Side-chain replacements in a minibinder against a bacterial protein

The target is a bacterial valyl-tRNA synthetase tRNA-binding arm domain-containing protein.

Target sequence: MANYKKDLGWGREYVIEYVEEFELIKSVVEKLRSLRGLFAIDPATRITVYSGSQLLQKYSQYLGFIAKCDVKKFNDGKLYEVKINQANSFGIDILSYVMDRVEEINKTNKEIASLEKQIGGLEKKLSNLKFIEHASVETVEESKENLSQRKIELENQREKLEVLNDKNED

Starting minibinder sequence: SPEEERQIKIMKKEKEIALLKFPISLVEGEMAYIEEQLRDKRGELSPQRIRSFKSEYRNNQKLLRAYKRQLRQAQRELAALQ

Co-folded model of the target and the binder:
């Protein structure tokens, strides 16, 4: 079987390099999506990130067109930092996009309380011998996955609360 | 050599085709995210935010059509070289 695209070699080496850059930019877009959701930032709101990363600058048109995100090099203010990998990170003035800080703190506290209750319930369920003995392996694994997801979300909400409560007087 | 020049053109066009898949994948991801928001979170969204999501979806549809047009053109040009 002759596959000229694979046999030429150039296409595969070239594709591999751009796949790594693509996965990085895809990770950036996914992080921006997550931040918009966590901090209730409207999809129409254009956001600015600050990064010295050459890759973010190289692909800034895609971030602008597709993610509504402008990339700038420098801001000496206090920024919420997002690390993608050792060489690539960005900062965002996340509080500037929060319309009502008090309302958002209240919503965050309510969500934390709800998550703590759900986690407690799942932990009790998973420690119950009757549940473990009677439930299918599938059902037990689903409960463990739900618990893991709730714990990750709780940590996100606690981090959001810390950001919202940060009294940057500078 | 004319044959070497043709092979170089083929490889450059194959690169162009591969690179077009990148913005297509990003746009498809954004559209999927918006679909998820409008399907799963609609009761939590204000009318203004629903309008914003729908507007962004339409913008991404336009981008997708434009990138797919470029991809099809590049594929036709590649076929003409072979």
């Amino acid at each position: 079987m002759a596959n000229y695209k694979k046999d030429l070699g150039w296409g595969r080496e070239y594709v591999i390099e751009y796949v790594e850059e693509f996965e990085l930019i895809k990770s950036v877009v996914e992080k921006l999506r997550s931040l918009r959701g966590l901090f209730a930032i409207d999809p129409a709101t254009r956001i600015t990130v600050y990064s010295g990363s050459q890759l973010l600058q190289k692909y800034s048109q895609y971030l602008g067109f597709i993610a509504k995100c402008d990339v700038k090099k420098f801001n000496d203010g206090k920024l919420y930092e997002v690390k993608i990998n050792q060489a690539n990170s960005f900062g965002i003035d996340i509080l500037s996009y929060v319309m009502d800080r008090v309302e958002e703190i209240n919503k965050t506290n309510k969500e934390i309380a709800s998550l703590e209750k759900q986690i407690g319930g799942l932990e009790k369920k998973l420690s119950n011998l009757k549940f473990i003995e009677h439930a299918s392996v599938e059902t037990v694994e689903e409960s463990k996955e739900n618990l893991s997801q709730r714990k990750i979300e709780l940590e996100n909400q606690r981090e959001k609360l810390e950001v919202l409560n940060d009294k940057n007087e500078d | 050599s004319p044959e070497e020049e043709r092979q170089i053109k083929i490889m450059k066009k194959e690169k162009e085709i591969a690179l077009l898949k990148f913005p297509i994948s990003l746009v498809e991801g954004e559209m999927a995210y918006i679909e998820e928001q409008l399907r799963d979170k609609r009761g939590e969204l204000s009318p203004q935010r629903i309008r914003s999501f729908k507007s962004e979806y339409r913008n991404n549809q336009k981008l997708l059509r434009a990138y797919k047009r470029q991809l099809r053109q590049a594929q036709r040009e590649l076929a003409a070289l072979q």

All structures and outcomes are computed, and no estimated effect on binding has been checked by experiment.

Design 1 carries Lys15Gly in the binder's first helix. Lys15 lies against target Tyr14 and Tyr18, and its backbone hydrogen-bonds to Tyr14. By the score, the design is far inferior to the starting sequence, which remains the working design. Glycine only grazes target Val15, and binder Phe22 trades target Ile25, Tyr59 and Tyr62 for Val19. Removing the side chain probably loosens the fit against the tyrosines, and glycine may also weaken the helix.

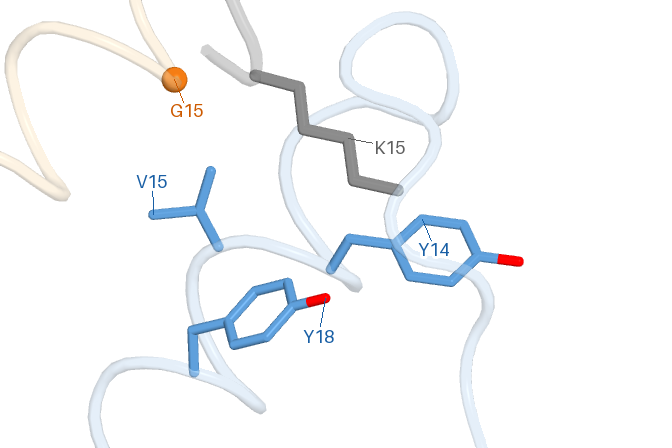
Lys15Gly with target Tyr14, Val15 and Tyr18, showing the old side chain in gray, the new one in orange and target residues in blue. In every panel, a dashed line is a polar contact in that particular model; the text follows the consensus of the predictions, so the two can differ.

Design 2 makes the replacement Met11Phe, one turn earlier, where methionine contacts target Leu8. It is inferior by the score. Phenylalanine holds no steady contact with the target, suggesting that a rigid ring cannot follow the path of the flexible methionine.

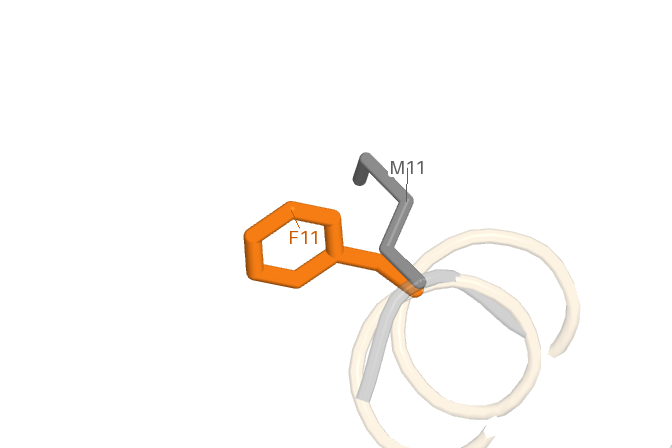
Met11Phe, with the old binder overlaid on the new pose and no target residue near enough to draw.

Design 3, Ser25Leu, enlarges a first-helix residue that rests on target Phe22. The score places it below the working design. Leucine touches the same ring and gains no further partner, while binder Lys15 loses its hydrogen bond to target Tyr14. The extra bulk may nudge the helix without burying much more surface.

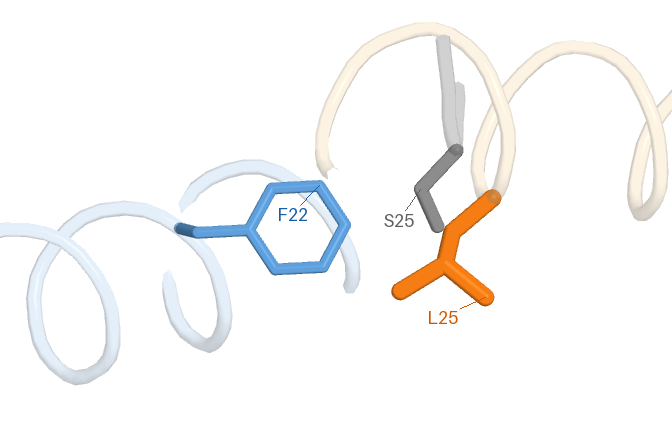
Ser25Leu beside target Phe22.

Design 4 combines Glu30Pro + Tyr67Met. Binder Glu30 forms a salt bridge with target Arg33, and Tyr67, in the second helix, only brushes target Tyr62. The pair is far inferior by the score, and no reliable bound arrangement is predicted. Proline removes the charge and a backbone hydrogen-bond donor within a helix, which makes it a plausible cause, although the two effects are not separated.

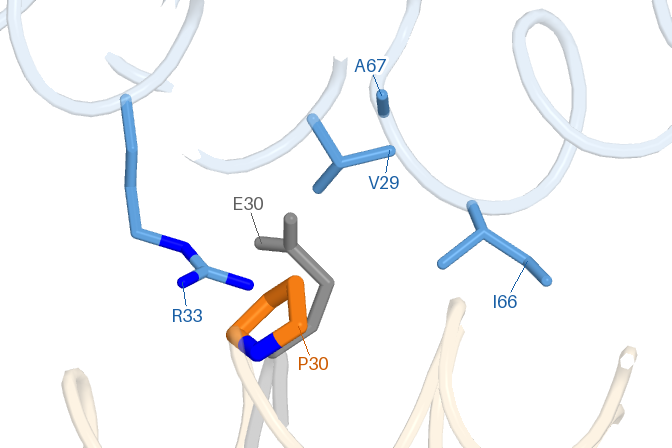
Glu30Pro overlaid on the earlier pose, with target Val29, Arg33, Ile66 and Ala67.

Design 5 applies Lys15Leu to the binder residue that lies along target Tyr14 and Tyr18. The result is greatly inferior by the score, with the binder's placement left uncertain. Since leucine favors helices, helix weakening cannot readily explain both replacements here. The site more likely depends on lysine's long, unbranched chain or its positive charge, both of which suit aromatic neighbors.

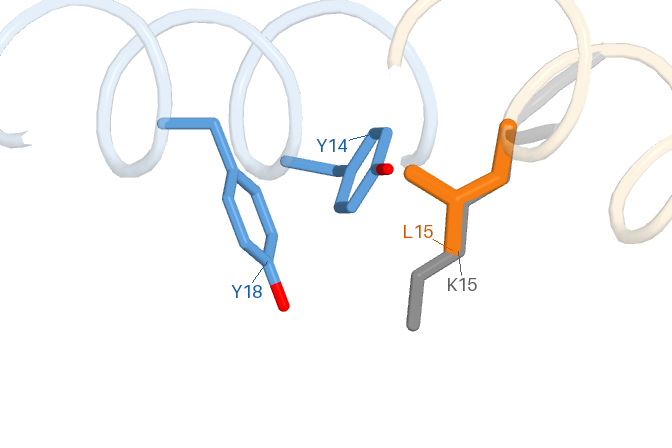
Lys15Leu overlaid on the earlier pose, with target Tyr14 and Tyr18.

Design 6 introduces Phe22Ile. This first-helix ring sits among target Phe22, Ile25, Tyr59 and Tyr62. By the score the design is inferior. Isoleucine reaches only target Phe22 and the binder shifts, losing the Lys15 hydrogen bond, the Val27 contact with target Ile66 and the Glu56 packing against target Lys68. A shorter, branched side chain apparently cannot span this broad hydrophobic patch.

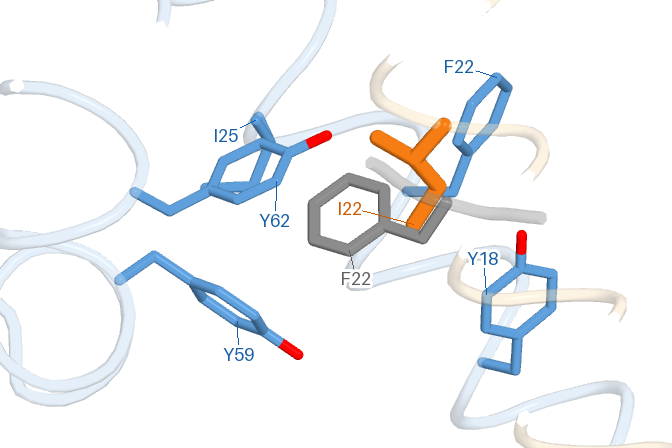
Phe22Ile among target Tyr18, Phe22, Ile25, Tyr59 and Tyr62.

Design 7 joins Met11Tyr + Glu30Trp, replacing the binder residues that contact target Leu8 and pair with target Arg33, respectively. It is comparable to the working design by the score and is not kept. Tyr11 finds no stable partner, whereas Trp30 lies against target Arg33 and Arg36. In a shifted pose, binder Arg49 forms a salt bridge with target Asp42 and the Leu26 backbone hydrogen-bonds to target Arg33, but binder Phe22 leaves target Tyr59 and Tyr62, and the Lys15 hydrogen bond disappears. Gains and losses may cancel, so the Glu30 salt bridge appears dispensable in this setting.

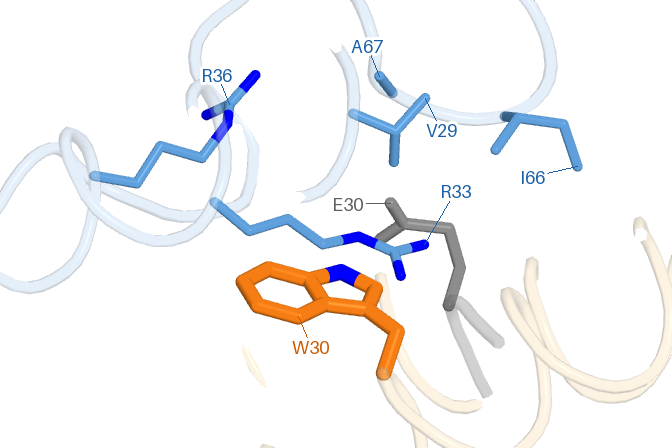
Glu30Trp with target Val29, Arg33, Arg36, Ile66 and Ala67.

Design 8 carries Leu19Tyr, at a first-helix position touching target Tyr18. The score is essentially unchanged, and leucine stays. Tyrosine retains that contact and also packs against and hydrogen-bonds to target Tyr14. Binder Lys15 gains target Trp10 but gives up its own bond to Tyr14, and binder Phe22 loses target Tyr59. The ring seems to redistribute contacts without a net benefit.

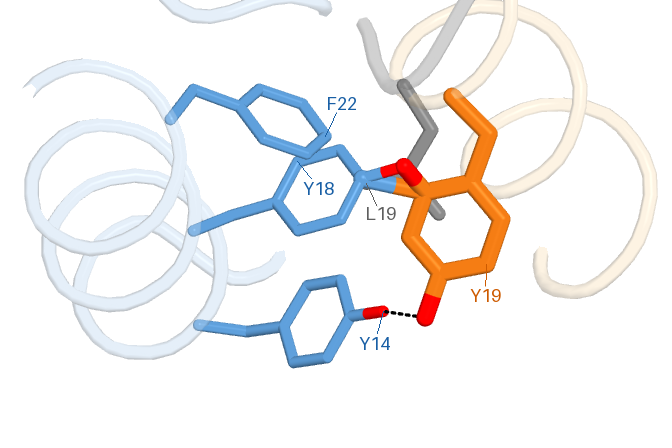
Leu19Tyr with target Tyr14, Tyr18 and Phe22.

Design 9 is Leu26Lys + Glu56Lys. Binder Leu26 nestles among target Phe22, Lys26 and Ile66, while Glu56, in the second helix, contacts target Pro43 and forms a salt bridge with Lys68. This combination is far inferior by the score and yields no dependable complex. Either replacement could be responsible, since one puts a charge into a largely nonpolar site and the other turns an attractive pair into a repulsive one.

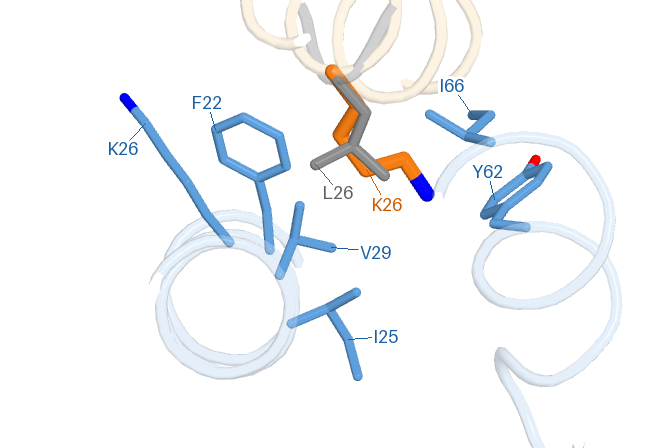
Leu26Lys overlaid on the earlier pose, near target Phe22, Lys26, Tyr62 and Ile66.

Design 10 pairs Glu14Asp + Leu26Glu in the first helix. Glu14 has no steady target partner, and Leu26 occupies the site between target Phe22, Lys26 and Ile66. By the score it too is far inferior, and its binding mode is unresolved. Both designs that place a charge at binder position 26 thus fare badly, consistent with a need for hydrophobic packing, though each includes a second replacement.

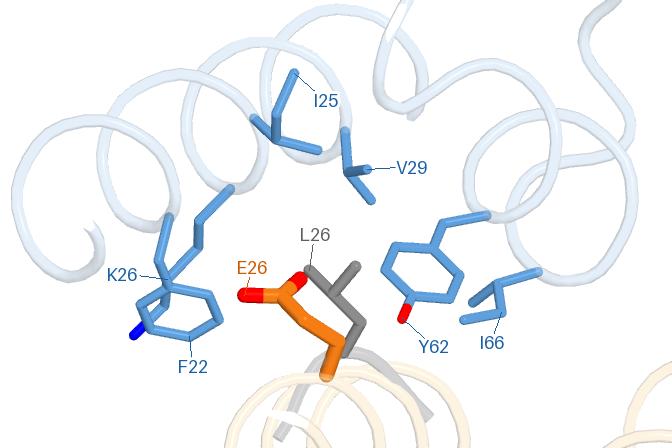
Leu26Glu overlaid on the earlier pose, near target Phe22, Lys26, Tyr62 and Ile66.

Design 11 makes the replacement Ser52Tyr in the second helix, where serine hydrogen-bonds to target Asp42 and touches Pro43. It falls far below the working design by the score, with no trustworthy pose. Tyrosine retains a hydroxyl but holds it much farther from the backbone, and the ring probably crowds the target loop.

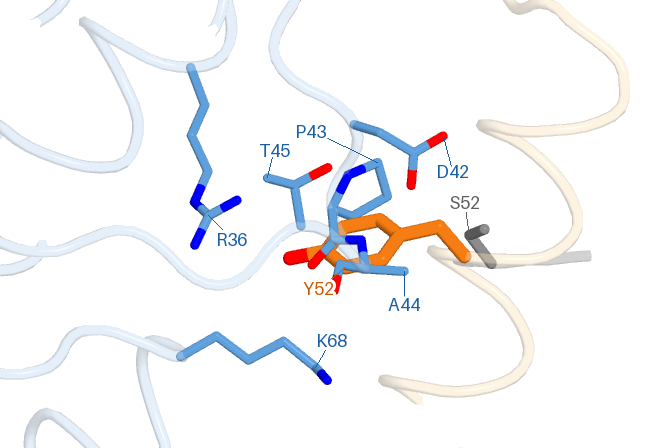
Ser52Tyr overlaid on the earlier pose, near target Asp42, Pro43, Ala44 and Lys68.

Design 12, Tyr33Asp, changes a first-helix ring that rests on target Arg33. The design is far inferior by the score, and the prediction does not settle on a complex. Although aspartate complements arginine in charge, it is short and helix-unfriendly, and presumably cannot replace the broad surface the ring offers.

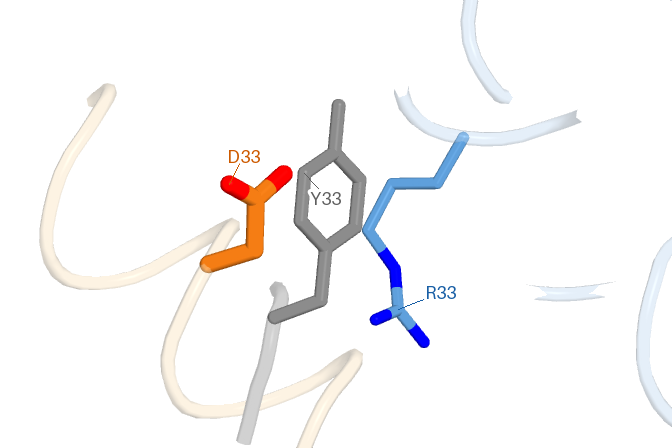
Tyr33Asp beside target Arg33.

Design 13 introduces Asn60Tyr in the second helix, where asparagine makes only marginal contact with target Ile66. It is superior by the score and becomes the working design. Tyrosine packs against Ile66 and hydrogen-bonds to its backbone. The larger side chain likely fills space that asparagine leaves open beside this hydrophobic residue.

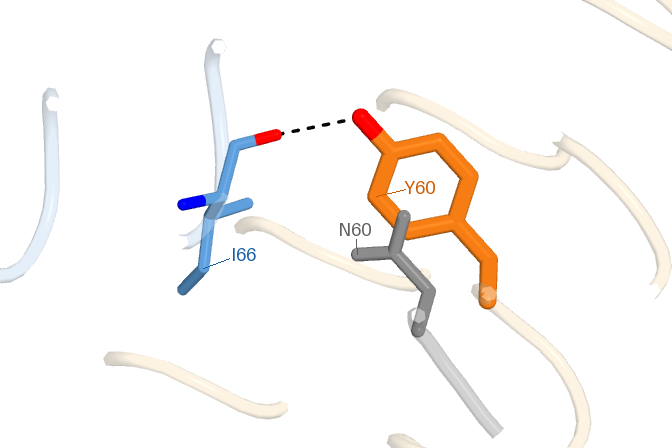
Asn60Tyr beside target Ile66.

Design 14 adds Glu30Arg, at the binder position paired with target Arg33. Relative to the new working design, it is far inferior by the score, and no convincing pose emerges. Because tryptophan is tolerated here in design 7, repulsion between the two arginines is a likelier explanation than loss of the salt bridge alone.

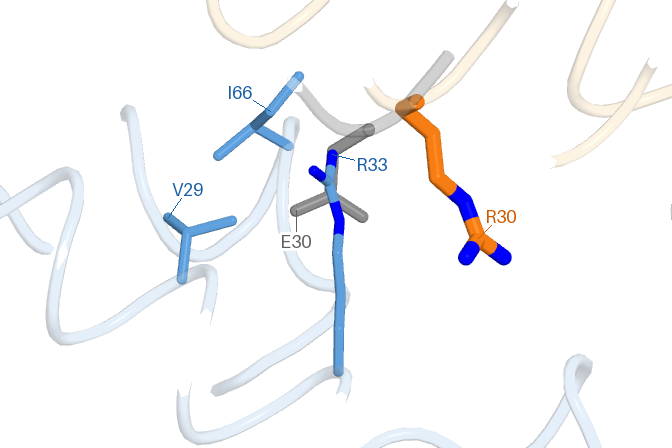
Glu30Arg with target Val29, Arg33 and Ile66.

Design 15 combines Gly29Glu + Arg49Met. In the first helix, Gly29 scarcely reaches target Arg33, and in the second, Arg49 skims the target loop from Ala40 to Pro43. By the score the pair is superior, and both replacements enter the working design. Glu29 forms salt bridges with target Lys26 and Arg33, despite the nearby negative charge of target Glu30. Met49 packs against target Ile41, Asp42 and Pro43, and the binder's Leu19 backbone gains a hydrogen bond to target Tyr62. Charge pairing, a steadier helix and closer loop packing may all contribute, and neither replacement can be credited alone.

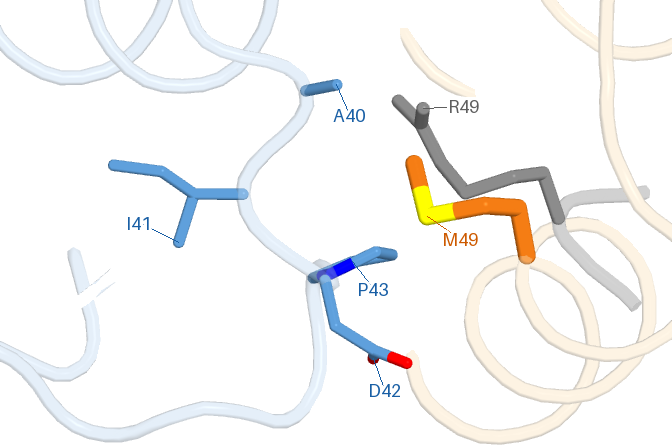
Arg49Met against target Ala40, Ile41, Asp42 and Pro43.

Design 16 carries Pro23Leu, where a proline within the first helix contacts target Tyr62. This design is superior by the score and takes over as the working design. Leucine reaches both Tyr62 and Ile66 of the target. Binder Leu19 now packs against Tyr62 instead of hydrogen-bonding to it, while binder Phe22 exchanges Tyr62 for target Lys26. Wider hydrophobic coverage and a more regular helix probably account for the gain.

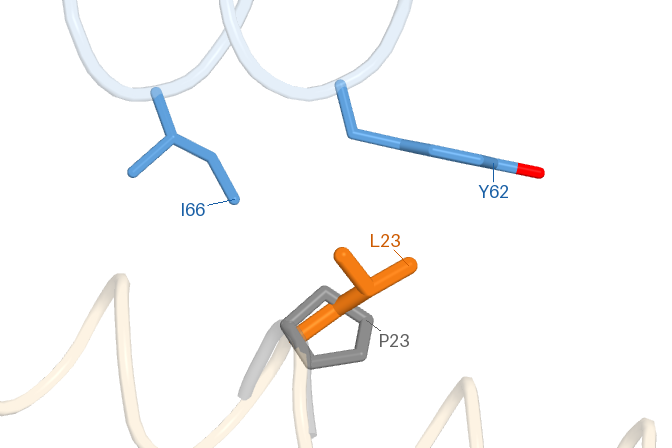
Pro23Leu with target Tyr62 and Ile66.

Design 17 is Leu19Trp + Tyr60Phe. Binder Leu19 now contacts target Phe22 and Tyr62, and Tyr60 packs against target Ile66 and bonds to its backbone. The score shows no clear difference, so neither replacement is adopted. Tryptophan adds target Tyr59, and phenylalanine keeps the Ile66 packing without the hydrogen bond. Binder Glu14 and Lys15 gain target Trp10, while Leu23 loses Ile66. The ring at position 60 may matter more than its hydroxyl, although Trp19 could be masking a loss.

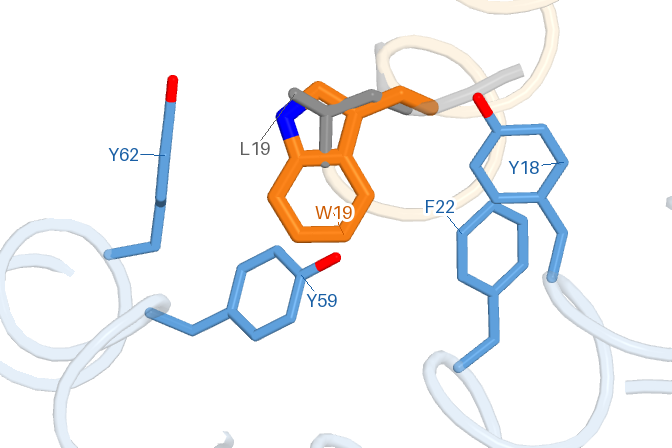
Leu19Trp among target Tyr18, Phe22, Tyr59 and Tyr62.

The best overall is design 16, which carries Pro23Leu + Gly29Glu + Arg49Met + Asn60Tyr. It is far superior to the starting binder by the score, and its interface is predicted with confidence.

Final sequence: SPEEERQIKIMKKEKEIALLKFLISLVEEEMAYIEEQLRDKRGELSPQMIRSFKSEYRNYQKLLRAYKRQLRQAQRELAALQ

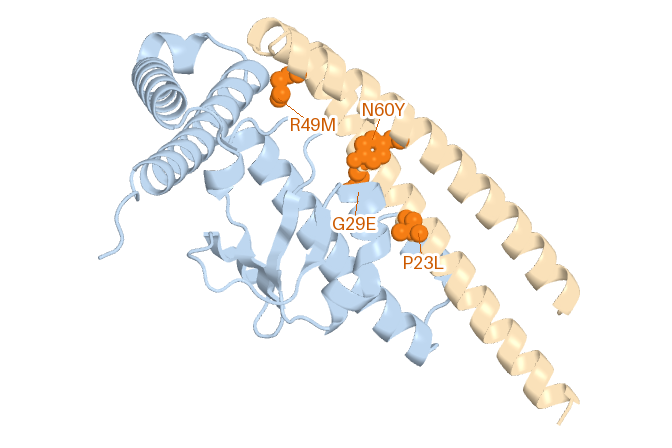
The final complex, with the target in pale blue, the binder in pale orange and side chains that differ from the start as orange spheres.

The predictions favor a hydrophobic center covering target Phe22, Ile25, Tyr62 and Ile66. On the binder, this means phenylalanine at 22, leucine at 23 and 26, and an aromatic ring at 60, with position 19 accepting larger rings without clear gain. Toward target Tyr14 and Tyr18, lysine is preferred at binder position 15, with methionine nearby at 11.

Around target Lys26 and Arg33, the favored binder has glutamates at 29 and 30 and tyrosine at 33. At the target's Asp42 and Pro43 loop it has serine at 52 and methionine at 49, the latter tested only together with Glu29, while Glu56 pairs with target Lys68. The predictions argue against extra bulk at binder positions 25 and 52, shorter side chains at 15, 22 and 33, proline in the contacting part of the first helix, and positive charge at 30. On the weaker evidence of paired replacements, they also disfavor either charge at 26 and lysine at 56.